Substitutions in a minibinder against a Planococcus polyketide cyclase

Target, the polyketide cyclase: MARAHQSIFIQAPIDEVFQFAKKPGNWTSFYNHLSKPEKIEGTGEAGTEVETVFSIVGLRFPVTINVVRCERSGEEGFWEGIITGSFIAHQKSHYRSMDGGTEAVFELEIDLPHSAFDRFTERLVYDRLERNTLRHTLENLKAACELER

Starting binder, 92 residues: HNFTGGQRQAFRELEAAAEALKQEVRDAEGLTLMEAFQIIGKLWRVAKRNLARIRRLGELTPAFYDAFIDRLWGLSDEIAEVYAEEEAKRNQ

Modelled complex:
Amino acid sequence: MARAHQSIFIQAPIDEVFQFAKKPGNWTSFYNHLSKPEKIEGTGEAGTEVETVFSIVGLRFPVTINVVRCERSGEEGFWEGIITGSFIAHQKSHYRSMDGGTEAVFELEIDLPHSAFDRFTERLVYDRLERNTLRHTLENLKAACELER
Amino acid sequence: HNFTGGQRQAFRELEAAAEALKQEVRDAEGLTLMEAFQIIGKLWRVAKRNLARIRRLGELTPAFYDAFIDRLWGLSDEIAEVYAEEEAKRNQ
């Protein structure tokens, strides 16, 4: 199963970063691969369900995102979402308070059909996810959290 | 840009494959999103074959690689656009 990851340092307190990022109404403002949610059931905590559109390689896939973890503990924050519908994917986000700010690490796994993708083509997809999707998402999150200060 | 003959052939093969795949999307009657994704995957396999050939020729330079990958993503987006256009027609 293929996996992409990226990290960024955000010069803002972890509580501000985590509270902003967990709210589904904010997702389209920083996730560059998600559309504005069509339906939100919940407030962002575990058990929240969101209907949206997830873009991969220019294709727009209707999906449901179920939040399965949304926890703040000590100097860390954890978020996990399961994406279903047109495909299955799993995102994990980890936040850590450090150096007067927050380190954010996003991981995304997508269940790609093996009949269409080999190791080389999977690597191209994950390179694009890391450099284009996750990098820009984290840069947008950084900008949103830092500009409000 | 002064690419070698082998490098230029890799671009031509990629372009030709993309045009054939766009036509495959147009000729289809009701592709699912996953089927469209699989069609784009066929273009990526063509890219892999050509990169392997260019490596064997000793012509896999950073400049060529960057241009080729950029074009690969551009052509992938074009196929996705054709899919979106065909889906819009079906929903009219």

The site was largely hydrophobic. One side comprised the target's loop and strand from Val57 to Phe61. The other comprised the loop carrying Pro113, Phe117 and Asp118, followed by the helical residues Phe120, Thr121, Leu124, Val125 and Arg128. The binder lay against this surface with its second and third helices.

All structures and binding effects here were computed, not measured. Each mutant was made from, and compared with, the best design so far, called the incumbent.

1. Phe37Leu, in helix 2, was predicted to strengthen binding. Phenylalanine had touched target Ile56, Val57, Leu59, Leu112 and Phe117. Leucine kept Leu59 and Phe117 and traded the rest for Phe61 and Pro113, while binder Gln38 gained a hydrogen bond to target Ser115. The smaller hydrophobic side chain may have let the helix settle better. This mutant became the incumbent.

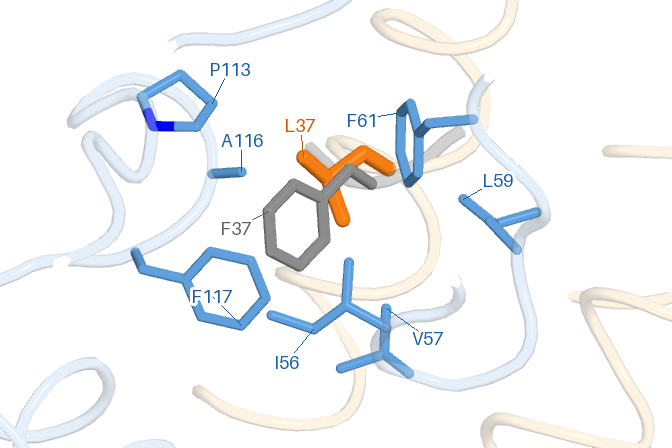
Phe37Leu, with the old side chain gray, the new one orange, and target residues including Leu59, Phe61, Pro113 and Phe117 blue. Here and below, any dashes link polar atoms that lie close in one sampled model; the description keeps to bonds found in a majority of the models.

2. Leu51Lys left predicted binding about the same and was not kept. This helix 2 position switched from target Leu124 to Phe120, presumably using lysine's hydrocarbon stem. Binder Ile69 and Trp73 picked up Leu124, which may have compensated.

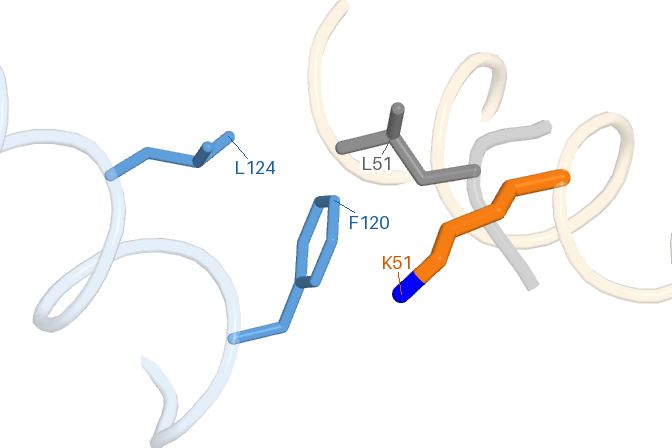
Leu51Lys beside target Phe120 and Leu124.

3. Leu37Trp with Arg45Glu came out behind in the prediction. Tryptophan reached more of the target than leucine and hydrogen-bonded to its Pro113 backbone. However, binder residue 45 lost its hydrogen bond to the target's Ala116 backbone and put a negative charge near Asp118. Repulsion there or excess bulk at 37 could have been responsible.

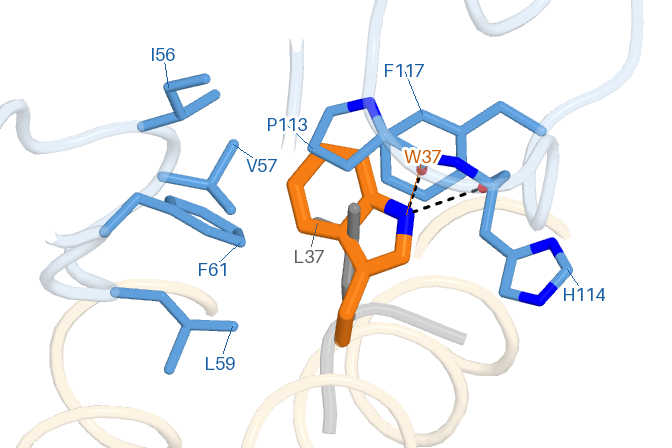
Leu37Trp among target Val57, Leu59, Phe61, Pro113 and Phe117.

4. Leu33Trp with Lys48Phe was predicted to destabilize the complex greatly, and no reliable binding geometry emerged. In the incumbent, Leu33 had rested on target Leu59 and Phe61, and Lys48 had formed a salt bridge with target Asp118. Phenylalanine cannot make that bridge, and either ring may have been hard to accommodate.

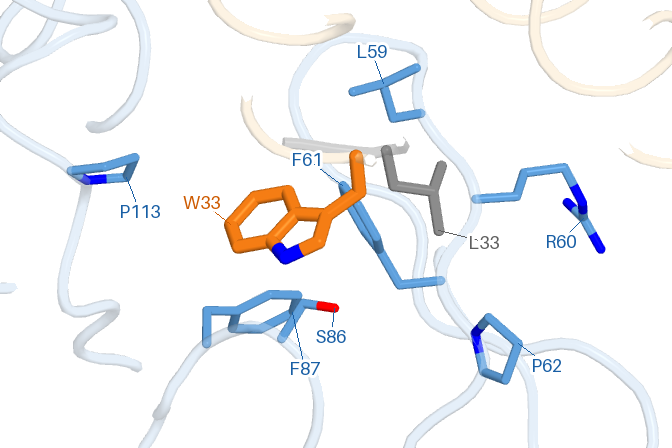
Leu33Trp near target Leu59, Arg60, Phe61 and Pro62.

5. Asp66Gly, in helix 3, made little difference to the prediction, so the incumbent stayed. Glycine gave up the salt bridge to target Arg131, while binder Asp77 gained one with target Arg128. The original bridge therefore looked dispensable, as ion pairs exposed to water often are.

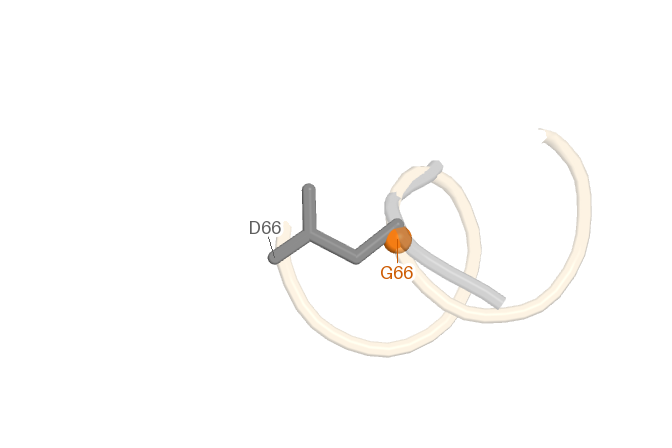
Asp66Gly, with the old binder laid onto the new pose and no target residue close enough to draw.

6. The mutant carrying Leu33Lys and Ala36Met was predicted to bind more weakly. Lysine kept target Phe61 and hydrogen-bonded to the Arg60 backbone, but left Leu59. Methionine touched only target Leu59, as alanine had, so its bulk found no new partner. Binder Ile40 also lost target Val57, though neither substitution could be blamed alone.

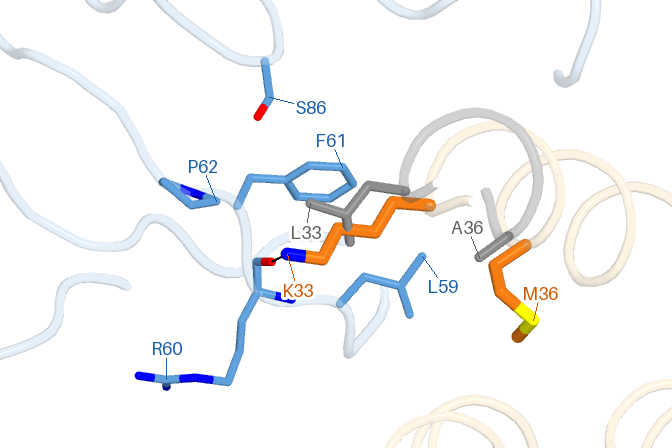
Leu33Lys and Ala36Met along target Leu59, Arg60 and Phe61.

7. Leu33Tyr with Tyr65His fell far behind in the prediction. The new tyrosine touched target Phe61 and Pro62 but not Leu59. On helix 3, Tyr65 had leaned on target Leu124 and hydrogen-bonded to Asp127, whereas the shorter histidine held no lasting contact. Losses on both helices may have added up.

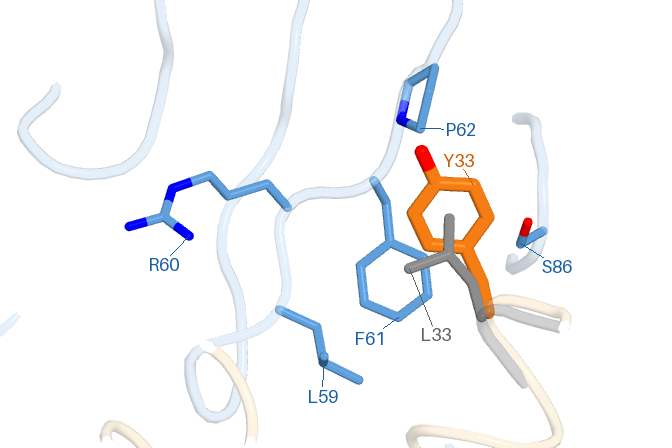
Leu33Tyr next to target Leu59, Phe61 and Pro62.

8. Ala36Met with Trp44Arg was predicted to weaken binding severely, and the binder could not be placed with confidence. Ala36 had touched target Leu59, and Trp44 had covered target Val57, Phe117, Thr121, Leu124 and Val125. Putting a charge into that mostly nonpolar patch was a plausible cause, although Ala36Met was never tested alone.

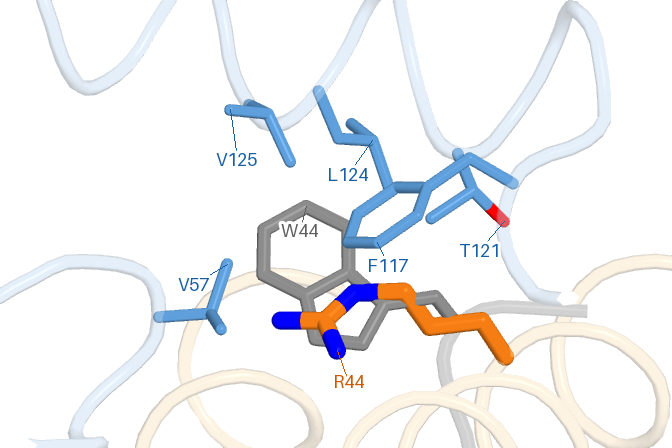
Trp44Arg with target Val57, Phe117, Thr121, Leu124 and Val125.

9. Leu33Gln came out about level in the prediction and was not carried forward. Glutamine lost target Leu59 but kept Phe61 and added a hydrogen bond to the Arg60 backbone. A polar side chain seemed acceptable here, perhaps because the strand offered it a partner.

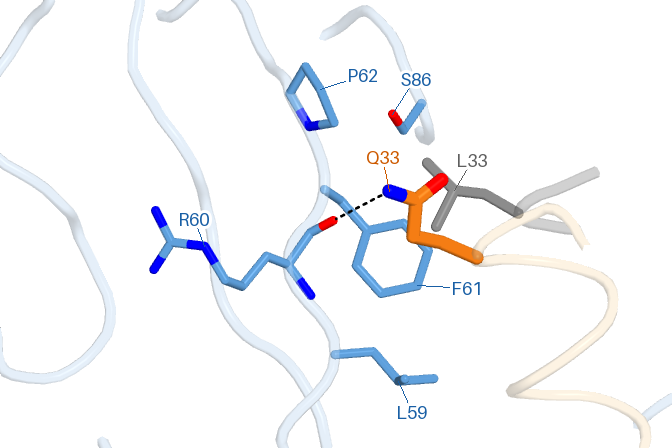
Leu33Gln beside target Leu59, Arg60 and Phe61.

10. Together, Leu33Met and Ile40Arg were predicted to destabilize the complex sharply, leaving no trustworthy pose. Methionine was a mild replacement for the leucine on target Leu59 and Phe61. Arginine was the likelier culprit, since it brought length and charge where isoleucine had met target Val57 and Leu59, but its effect was not isolated.

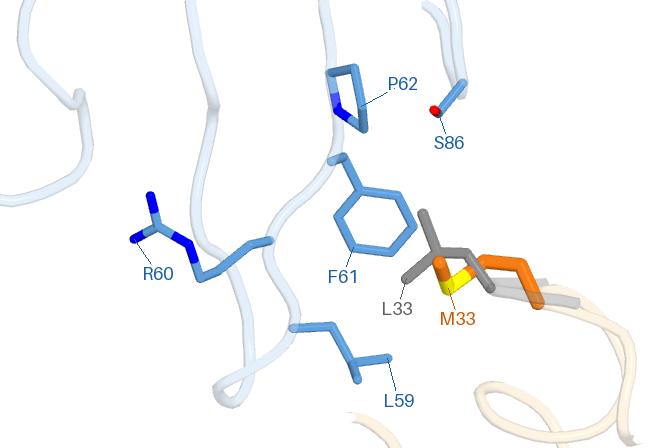
Leu33Met, with the mutant laid onto the earlier design's pose, near target Leu59 and Phe61.

11. Leu37Ala was predicted to weaken binding. Where leucine had nestled among target Leu59, Phe61, Pro113 and Phe117, alanine only grazed Leu59, Ala116 and Phe117. Binder Leu33, Ile40 and Trp44 also lost hydrophobic contacts. Taken with mutant 1, this suggested a size preference, with alanine too small and leucine a better fit than phenylalanine.

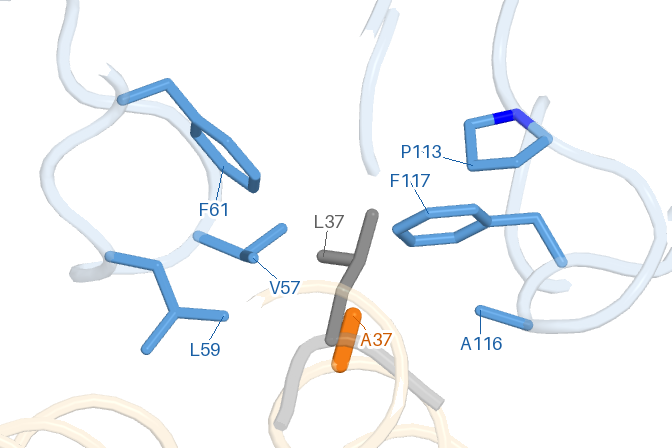
Leu37Ala among target Leu59, Phe61, Pro113, Ala116 and Phe117.

12. With Leu37Glu and Ser76Ile, the design was predicted to bind far more weakly and had no dependable pose. Burying a carboxylate among Leu37's hydrophobic partners would probably be costly. Isoleucine also added bulk where binder Ser76 had touched target Val57, so both may have contributed.

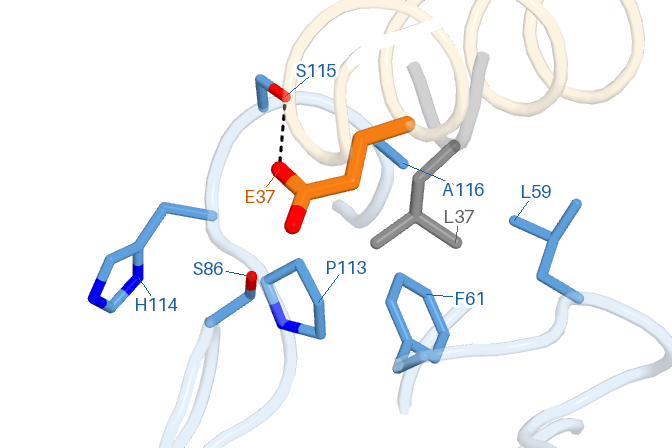
Leu37Glu near target Leu59, Phe61 and Pro113.

13. Leu33Asn with Gln38Phe left predicted stability essentially unchanged, and neither was kept. Like glutamine at 33, asparagine held target Phe61 and exchanged Leu59 for a hydrogen bond to the Arg60 backbone. Phenylalanine stayed against target Ala116 but lost the hydrogen bond to Ser115, which was apparently not essential.

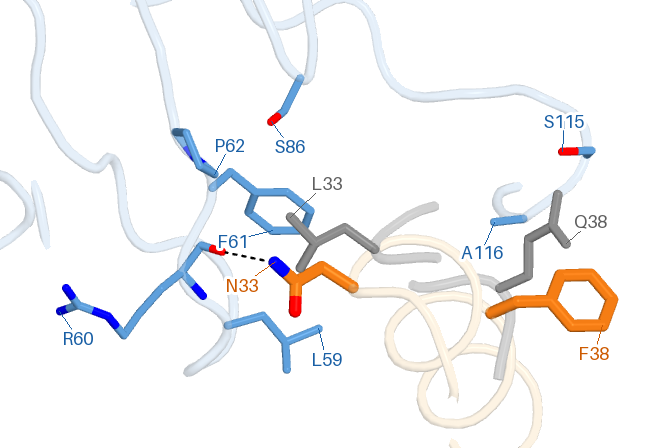
Leu33Asn and Gln38Phe with target Arg60, Phe61, Ser115 and Ala116.

14. The prediction put Gln38Tyr with Ile40Trp far behind the incumbent. Tyrosine let go of target Ser115 and Ala116. Tryptophan kept target Val57 but left Leu59 for Phe117, Thr121 and Val125, while binder Trp44 lost Phe117 and Val125. The tryptophans, a helical turn apart, may have competed for the same patch.

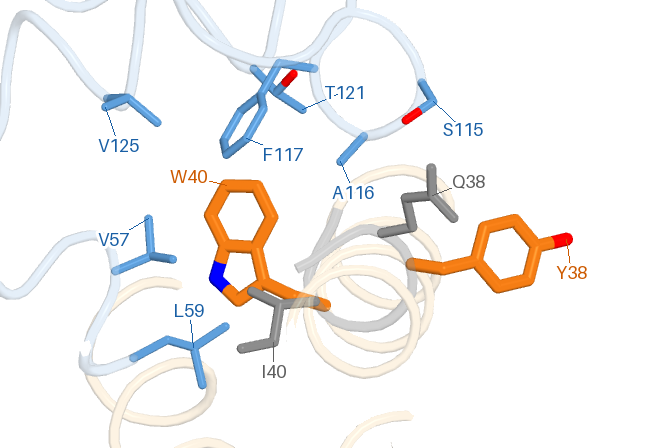
Ile40Trp and Gln38Tyr with target Val57, Leu59, Ser115, Phe117 and Val125.

15. Asp66Tyr with Asp70Trp was predicted to destabilize the complex. The aspartates had formed salt bridges with target Arg131 and Arg128, respectively. Tyrosine merely brushed Arg131, and tryptophan found no stable partner. Since glycine had been tolerated at 66, losing Asp70 or adding large rings seemed a likelier cause than losing the Asp66 bridge alone.

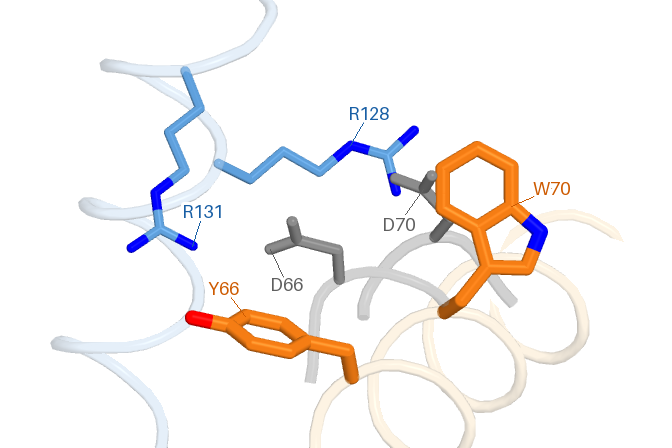
Asp70Trp and Asp66Tyr near target Arg128 and Arg131.

16. Lys48Ile with Asp77Trp roughly tied with the incumbent in the prediction and did not replace it. Isoleucine lost the salt bridge to target Asp118 but kept Phe120 and Thr121 and added Leu124. Tryptophan replaced a hydrogen bond to the target's Gly58 backbone with packing against Val57 and Gly58. Nonpolar contact may have offset the polar losses.

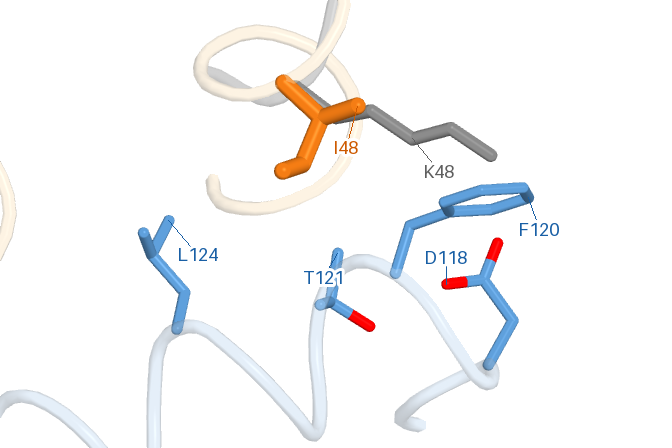
Lys48Ile beside target Asp118, Phe120, Thr121 and Leu124.

17. Trp44Phe with Trp73Phe was predicted to bind far more tightly. Both positions gave up target Val57. Binder Phe44 retained target Phe117, Thr121, Leu124 and Val125, while binder Phe73 kept Arg128 and gained Leu124 and Val125. Binder Ile69 also reached Leu124, and binder Ser76 hydrogen-bonded to the Val57 backbone. The smaller rings may have fitted together better against the target helix, though their separate effects were unknown. Both were kept.

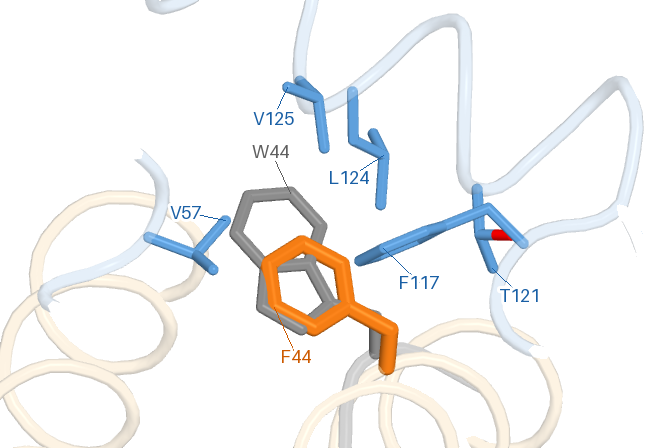
Trp44Phe among target Val57, Phe117, Thr121, Leu124 and Val125.

The best design overall combined Phe37Leu, Trp44Phe and Trp73Phe. It came out far ahead of the start in the prediction, with a confidently modelled interface.

Final binder: HNFTGGQRQAFRELEAAAEALKQEVRDAEGLTLMEALQIIGKLFRVAKRNLARIRRLGELTPAFYDAFIDRLFGLSDEIAEVYAEEEAKRNQ

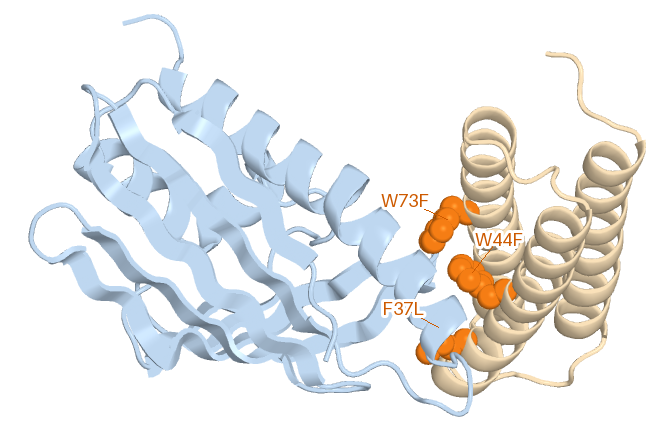
The final complex, with the target pale blue, the binder pale orange, and the side chains changed by Phe37Leu, Trp44Phe and Trp73Phe as orange spheres.

Against this target, the predictions favored hydrophobic side chains of moderate size at the center of the interface. That meant leucine at binder position 37 among target Leu59, Phe61, Pro113 and Phe117, isoleucine retained at 40 against Val57 and Leu59, and paired phenylalanines at 44 and 73 over Leu124 and Val125. Around them, binder Lys48, Asp66 and Asp70 matched the charges of target Asp118, Arg131 and Arg128, although the first two could be replaced in some mutants. Binder position 33 accepted leucine or an amide able to reach the target backbone.

The predictions disfavored shrinking position 37 to alanine. With less certainty, because the substitutions came in pairs, they also argued against charges at 37, 40 or 44, tryptophan at 37 or 40, methionine at 36, histidine at 65, an acid near target Asp118, and large rings in place of the aspartates at 66 and 70.